The target is a bacterial protein containing a polymerase beta nucleotidyltransferase domain.

Target sequence: MDAAAHPALARLVALGGQDPDVLAVLLFGSRARGEASPESDIDVCLVLAGEPRSDLERAQKRLDYLAYSDLDVAVFQSLPLHIRSRVLKEGQVLFARDEEALYDVAFRTARAWEGFRHIHRQYLDEVSRG

The starting design is an 85-residue helical minibinder: MSIREEIIELFKEAAEELEDWADELEESGDISEASWPEGNLAESFHKQLVSIAKRLKEAGDDEEAREEILEEARELLRDIRKARQ

Folding the sequences together gives this model.
């Protein structure tokens, strides 16, 4: 999906690019895959820069972006791990302020997901050794 | 069965529950906001289980510490199973 062909998406990407709190803007879900989906739940995912924000601050950021379009916007740091993993695996990066920082986010998420899925293999040997 | 051995068995059971749960979350494909609390809860349980493993290693032969960890492991497994009902 080309952001330039969709004015609402282009506006969100431009807003994200001007917002120092935003590390990256990703297109996700059926739109990222080029599919029509009757159950589109997330269109755009904002990866916030820096460290940690309250739930209220993340919700406010989401609302600020929802005010500018009819696209469904999610904040990456508010998503459960399994969804964060999918966003990074399947999403299309439309903007990244710092590609190295974004790769770090992706690496940490993938490692967290791997540890979440393979507890037996990773921790049982350590526990058994005492 | 020793306290340490019982904790290890509870750890194995809890890990299996959480790994199955992660597989179910991935297979469902549901990314809706209504599904987020379930994913967050599973993630929280995972952190608690990892903490148990680290604390068991740090406890060594300290039986008082082992007793405390045992009670927490029992409660954690119960809570995981209840949440998955």
């Amino acid at each position: 999906m080309d952001a330039a062909a969709h004015p609402a998406l282009a506006r969100l990407v431009a807003l994200g690019g001007q917002d120092p709190d935003v590390l990256a803007v990703l297109l996700f879900g059926s739109r990222a895959r080029g599919e029509a989906s009757p159950e589109s739940d997330i269109d755009v995912c904002l990866v916030l820069a820096g460290e940690p924000r309250s739930d209220l601050e993340r919700a406010q950021k989401r609302l600020d972006y929802l005010a500018y379009s009819d696209l469904d916007v999610a904040v990456f740091q508010s998503l459960p791990l399994h969804i964060r993993s999918r966003v990074l695996k399947e999403g299309q990066v439309l903007f990244a302020r710092d590609e190295e920082a974004l790769y770090d986010v992706a690496f940490r998420t993938a490692r967290a997901w791997e540890g979440f899925r393979h507890i037996h293999r990773q921790y049982l040997d350590e526990v058994s050794r005492g | 069965m020793s306290i340490r051995e019982e904790i290890i068995e509870l750890f194995k059971e809890a890990a299996e529950e959480l790994e199955d749960w992660a597989d179910e979350l991935e297979e469902s494909g549901d990314i809706s906001e209504a599904s987020w609390p379930e994913g967050n809860l599973a993630e929280s349980f995972h952190k608690q289980l990892v903490s148990i493993a680290k604390r068991l290693k740090e406890a060594g032969d300290d039986e008082e510490a082992r007793e405390e960890i045992l009670e927490e492991a029992r409660e954690l497994l119960r809570d995981i199973r209840k949440a998955r009902q």

The site has two main parts. Target residues W113 to V127 form a largely helical stretch of aromatic and aliphatic side chains, interrupted by polar ones such as R117, while target L79 to R86 form a second patch. The binder covers both with its first two helices and their connecting loop. All structures and outcomes here are computed predictions, not measurements.

The first mutant changes D to L at position 23 and D to A at position 30. It is predicted to be a far worse binder than the parent sequence, the best design so far. Leucine cannot keep binder D23's salt bridge with target R117, whereas binder D30 only grazes target H82 and I83. No reliable pose emerges to show which loss matters.

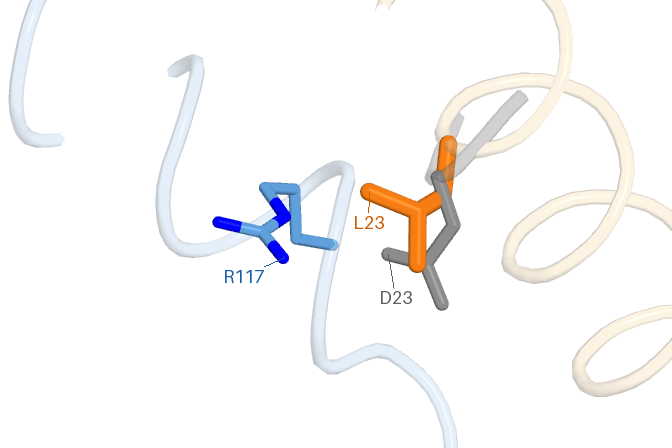
D to L at position 23 near target R117, overlaid on the parent pose, with the old side chain gray, the new one orange and target residues blue. Only one of the repeated predictions is pictured each time, with dashes for its possible hydrogen bonds; some don't hold up in repeat predictions, and the text doesn't count them.

Against the parent sequence, a mutant with E to Q at position 26, G to E at 29 and W to E at 36 loses on predicted affinity. Binder Q26 hydrogen-bonds to target W113 and R86 but gives up the salt bridge with R117. Binder E29 hardly reaches the target, and E36 loses target L79. The new hydrogen bonds apparently do not repay these losses.

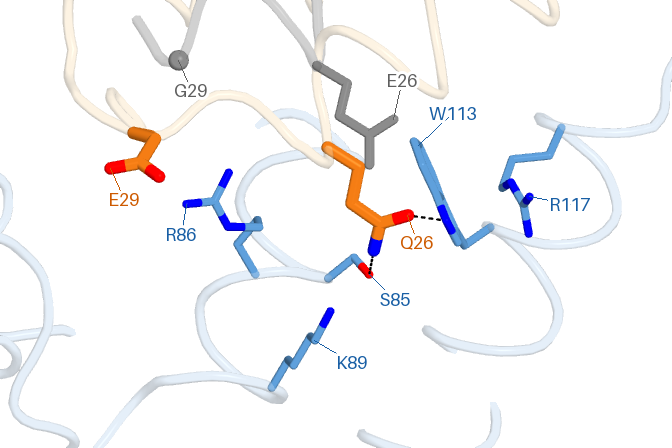
E to Q at position 26 and G to E at 29, with target R86, W113 and R117.

The verdict on R to K at position 4, F to I at 11 and D to W at 30 is a large predicted setback. In the parent, R4 hydrogen-bonds to the backbone of target V127 and S128, and F11 lies against target I119, Y123 and L124. Smaller replacements may fall short of these partners, but the mutant cannot be placed with confidence.

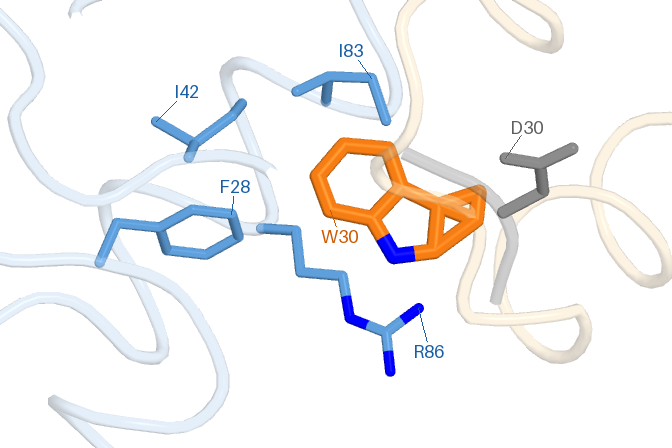
D to W at position 30, with target F28, I42, I83 and R86.

Incorporating I to L at position 8 and D to E at 30 is expected to reduce affinity sharply. Binder I8 rests on target V127, and D30 is peripheral. Both substitutions are conservative, and the contacts do not explain why the pose becomes uncertain.

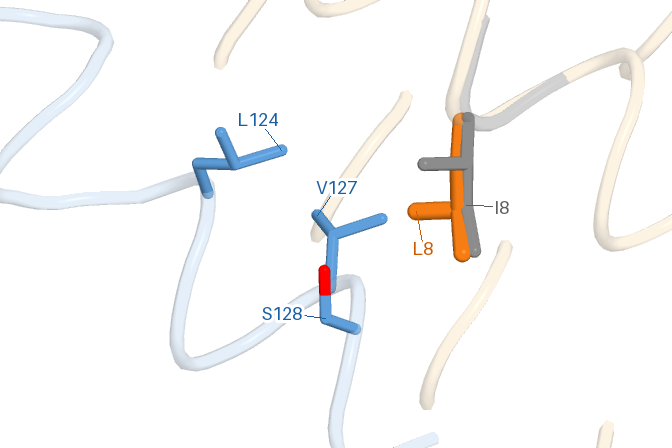
I to L at position 8, overlaid on the parent pose near target L124, V127 and S128.

It would seem that W to R at position 36 with E to R at 38 leaves predicted affinity about where it was, so the parent sequence stays. Binder R36 covers target L79, P80 and I83 as tryptophan does, probably using its long aliphatic stem. Position 38 makes no lasting contact either way.

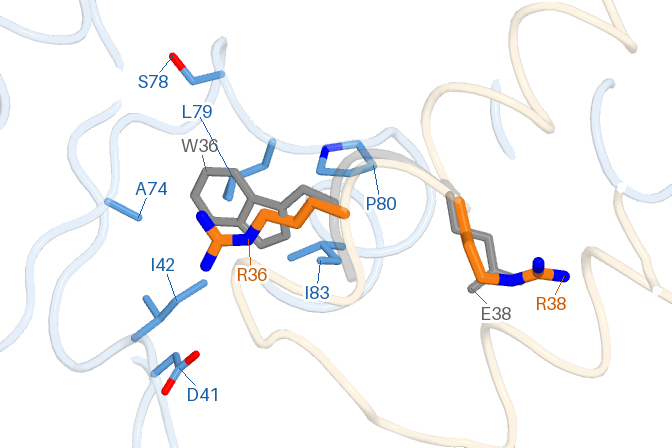
W to R at position 36 and E to R at 38, with target L79, P80 and I83.

Engineered into the parent sequence, D to W at position 23 and S to Y at 32 loosen modelled binding. Binder Y32 gains contact with target E39, but W23 finds nothing to replace the salt bridge to target R117, the likelier source of the cost.

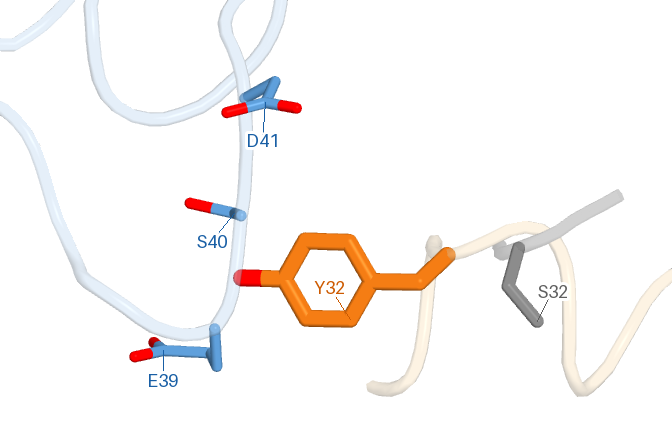
S to Y at position 32, with target E39, S40 and D41.

With K to M at position 12 and D to E at 30, the next mutant is a far worse predicted binder and has no dependable pose. Binder K12 leans on target L124, which methionine should also manage. Suspicion falls on binder D30, since every mutant replacing it loses its pose. It may shape the loop, though it is never changed alone.

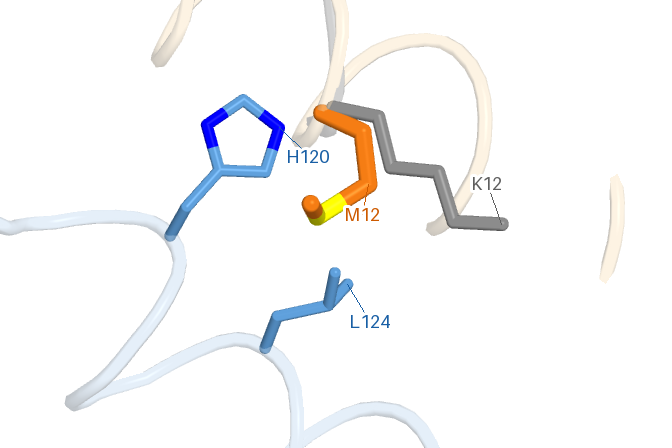
K to M at position 12, overlaid on the parent pose near target H120 and L124.

Against the parent sequence, L to K at position 25, W to F at 36 and L to V at 49 together lose heavily on computed affinity. The original residues cover target H82, the patch around P80, and I119, respectively. Thinning all this nonpolar packing could explain why no convincing complex forms.

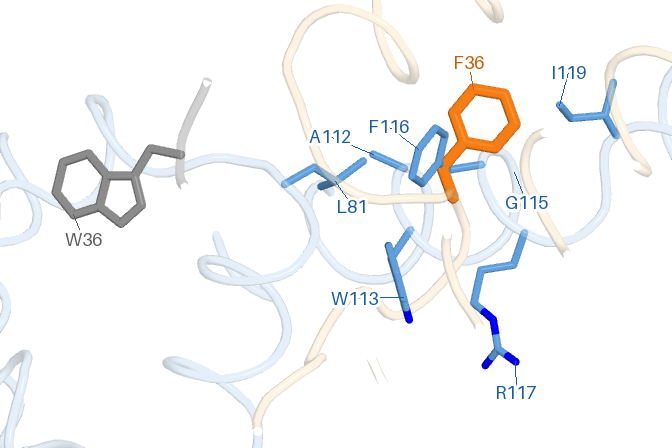
W to F at position 36, overlaid on the parent pose, with target L81, W113 and F116.

For A to S at position 22 with S to D at 32, the prediction is a setback. Binder S22 keeps target F116 and adds W113, while position 32 still has no steady partner. A hydroxyl may be poorly satisfied against these rings, and binder H46 also loses its hydrogen bond to the backbone of target G115.

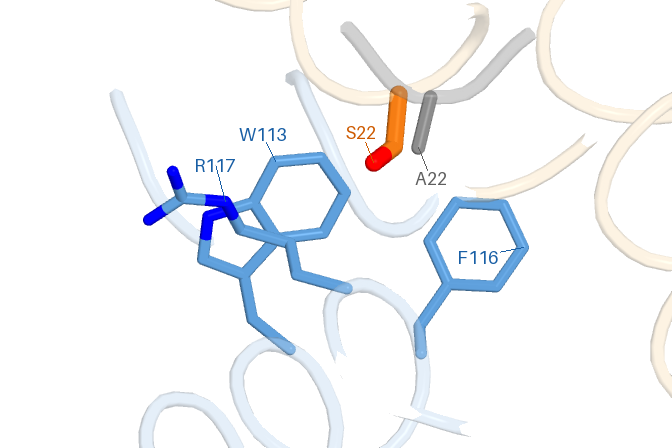
A to S at position 22, with target W113, F116 and R117.

Incorporating D to N at position 23, L to E at 25 and E to F at 26 is predicted to reduce affinity greatly. Both carboxylates that pair with target R117 disappear, and a charge replaces the leucine on target H82. Either could be responsible, and there is no trustworthy pose to inspect.

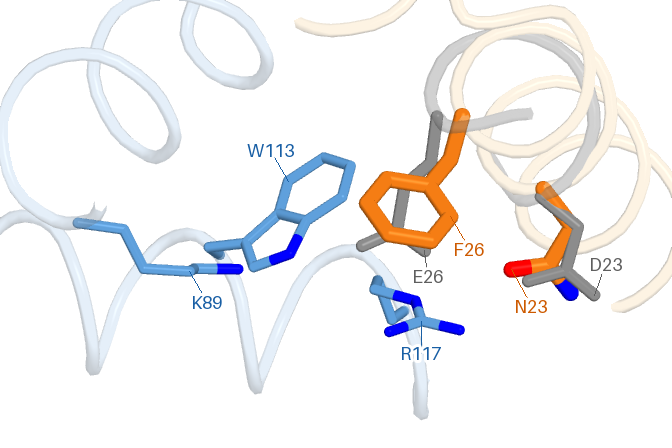
E to F at position 26 and D to N at 23, overlaid on the parent pose near target W113 and R117.

It would seem that I to Y at position 31, W to Q at 36 and H to Y at 46 leave predicted affinity higher, and this mutant becomes the parent sequence. Binder Y31 keeps target I83 and trades F28 and I42 for packing and a hydrogen bond with R86. Binder Y46 lies on target G115, F116 and I119, moving the backbone hydrogen bond from G115 to F116, while binder Q36 retains only target P80. Tyrosine's ring and hydroxyl plausibly suit these mixed surfaces, but the gain belongs to the set.

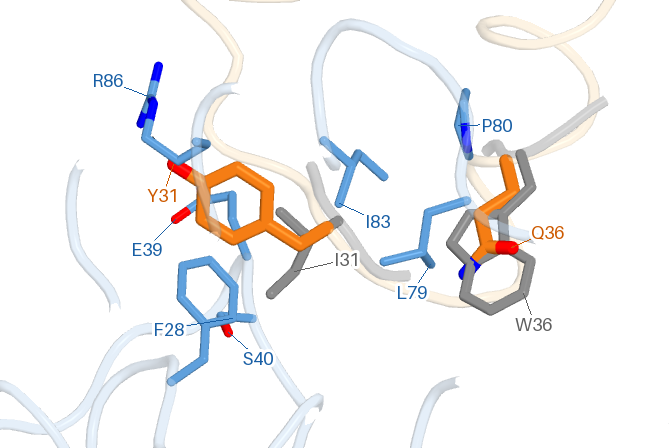
I to Y at position 31 and W to Q at 36, with target F28, P80, I83 and R86.

Engineered into this new parent, N to K at position 40 and E to D at 72 tighten modelled binding, and both are carried forward. Binder K40 keeps the contact with target P80, and its longer side chain reaches the backbone of target S78 to form a hydrogen bond. Binder position 72 has no steady target contact, making lysine the likelier contributor.

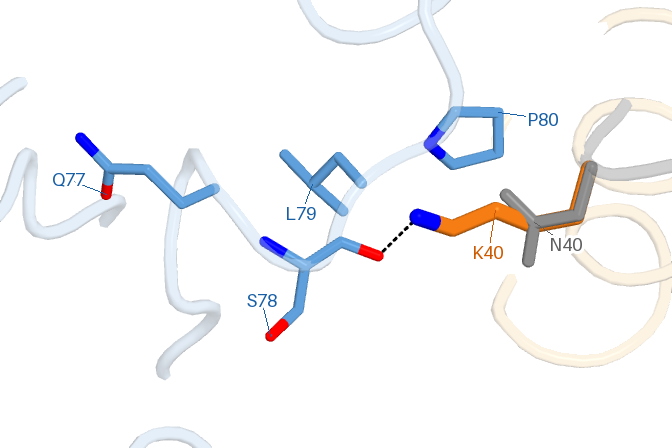
N to K at position 40, with target S78, L79 and P80.

A mutant with A to Q at position 15 and E to Y at 19 is predicted to bind far worse than the parent sequence, with no settled pose. Binder A15 fits against target I119 and H120, and binder E19 hydrogen-bonds to the backbone of both. Larger residues probably crowd this spot and remove a carboxylate well suited to backbone amides.

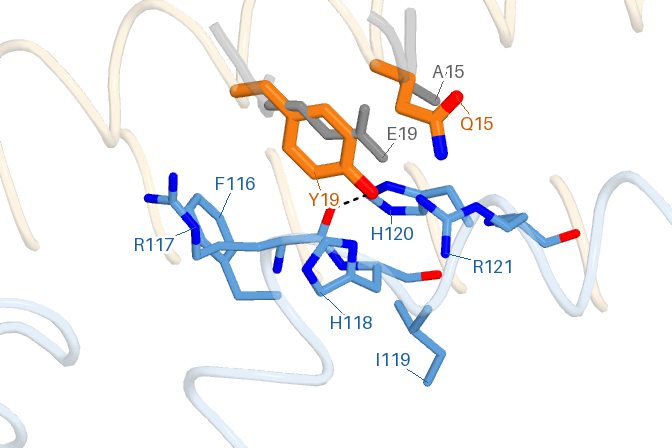
E to Y at position 19 and A to Q at 15, with target R117, H118, I119 and H120.

Against the parent sequence, E to Y at position 26 with G to F at 39 loses badly on predicted affinity. Tyrosine forfeits a salt bridge to target R117, and phenylalanine adds bulk where glycine just brushes target P80 and H82. Without a credible pose, crowding remains a guess.

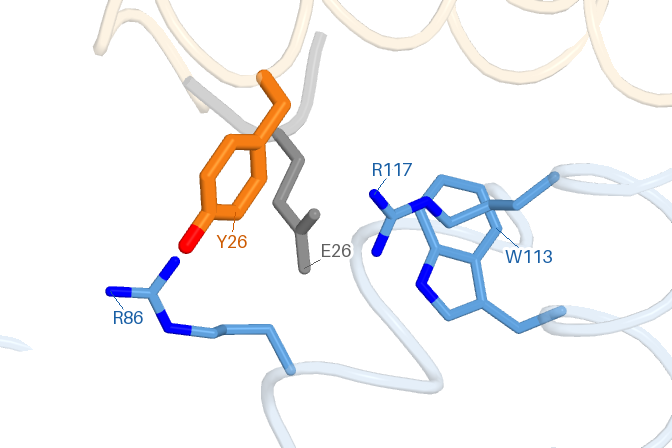
E to Y at position 26, overlaid on the parent pose near target R86, W113 and R117.

The verdict on L to F at position 18 and Y to R at 31 is a large computed setback. Binder position 18 shifts from target I119 to F116. Binder R31 loses tyrosine's hydrogen bond and puts positive charge beside target R33 and R86, which probably repel it.

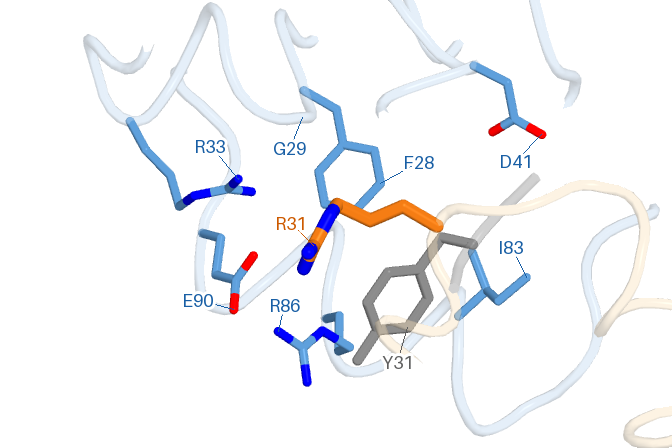
Y to R at position 31, with target F28, R33 and R86.

Incorporating G to Y at position 39, A to W at 42 and K to Y at 57 is expected to reduce affinity severely. The rings may not fit where small residues face target P80 and F116, and binder K57's salt bridge to target E126 is removed. The bound arrangement is unresolved.

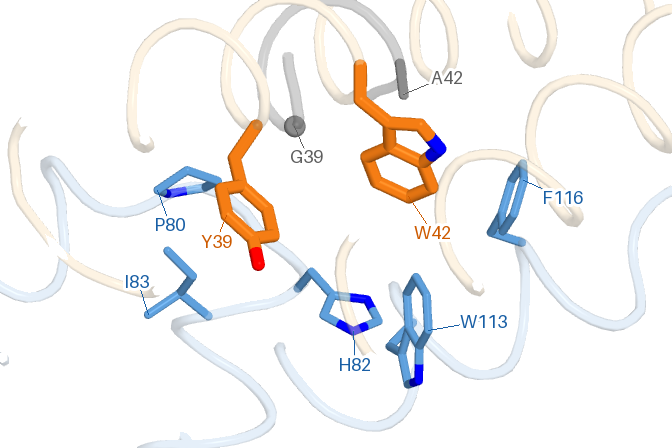
G to Y at position 39 and A to W at 42, with target P80, H82 and F116.

It would seem that reverting Q to W at position 36, K to N at 40 and Y to H at 46 leaves predicted affinity much lower. Binder W36 regains target L79, but the hydrogen bonds to the target backbone at S78 and F116 vanish. Binder Y31 remains, so it apparently cannot sustain the gains by itself.

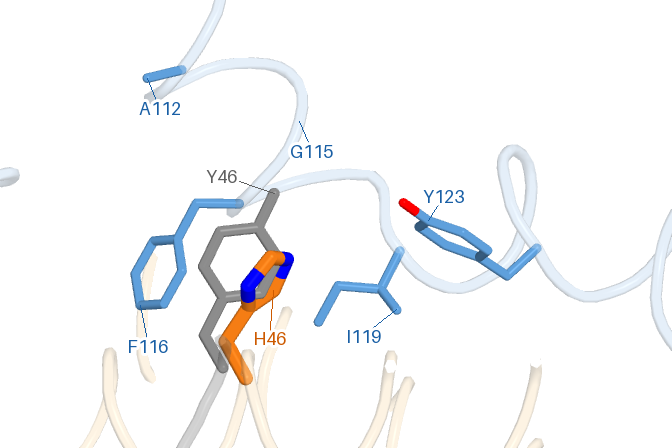
Y to H at position 46, with target G115, F116 and I119.

Engineered into the parent sequence, K to E at position 12 and E to D at 43 tighten predicted binding, and both are kept. Binder E12 leaves target L124, sits against H120 and forms a salt bridge with R129. Binder D43 loses the salt bridge to target R84 but keeps the hydrogen bond to the L81 backbone and adds contact with P80. The new charge pair, the added packing or both may account for the gain.

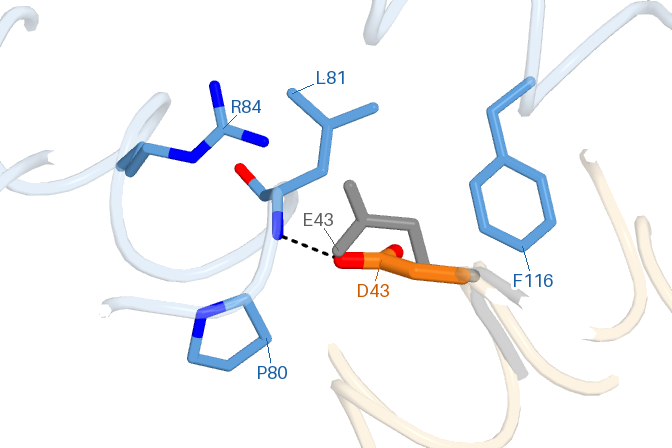
E to D at position 43, with target P80, L81 and R84.

This mutant is the best design overall, predicted to bind far better than the start and modelled with a confident interface: MSIREEIIELFEEAAEELEDWADELEESGDYSEASQPEGKLADSFYKQLVSIAKRLKEAGDDEEAREEILEDARELLRDIRKARQ

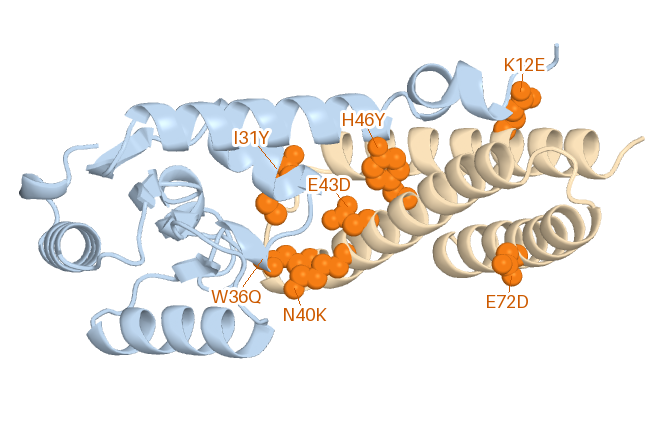
The final complex, with the target pale blue, the binder pale orange and side chains that differ from the start as orange spheres.

The predictions favor a binder that lays nonpolar side chains at positions 8, 11, 18, 49 and 50 over target I119, Y123 and V127. Around that core they favor acids: at binder 23 and 26 for target R117, at 12 for target R129, and at 19 and 43 for the target backbone. The best combination also places binder Y31 against target R86, binder Y46 on target F116 and I119, and binder K40 within reach of the target S78 backbone. Position 36 need not be aromatic.

Because the substitutions come in groups, these preferences are inferences. On that footing, the predictions argue against bulk at binder positions 15, 39 and 42, polar residues at 22 and 25, positive charge at 31, loss of the acids facing target R117, and replacement of binder D30, however slight its contact appears.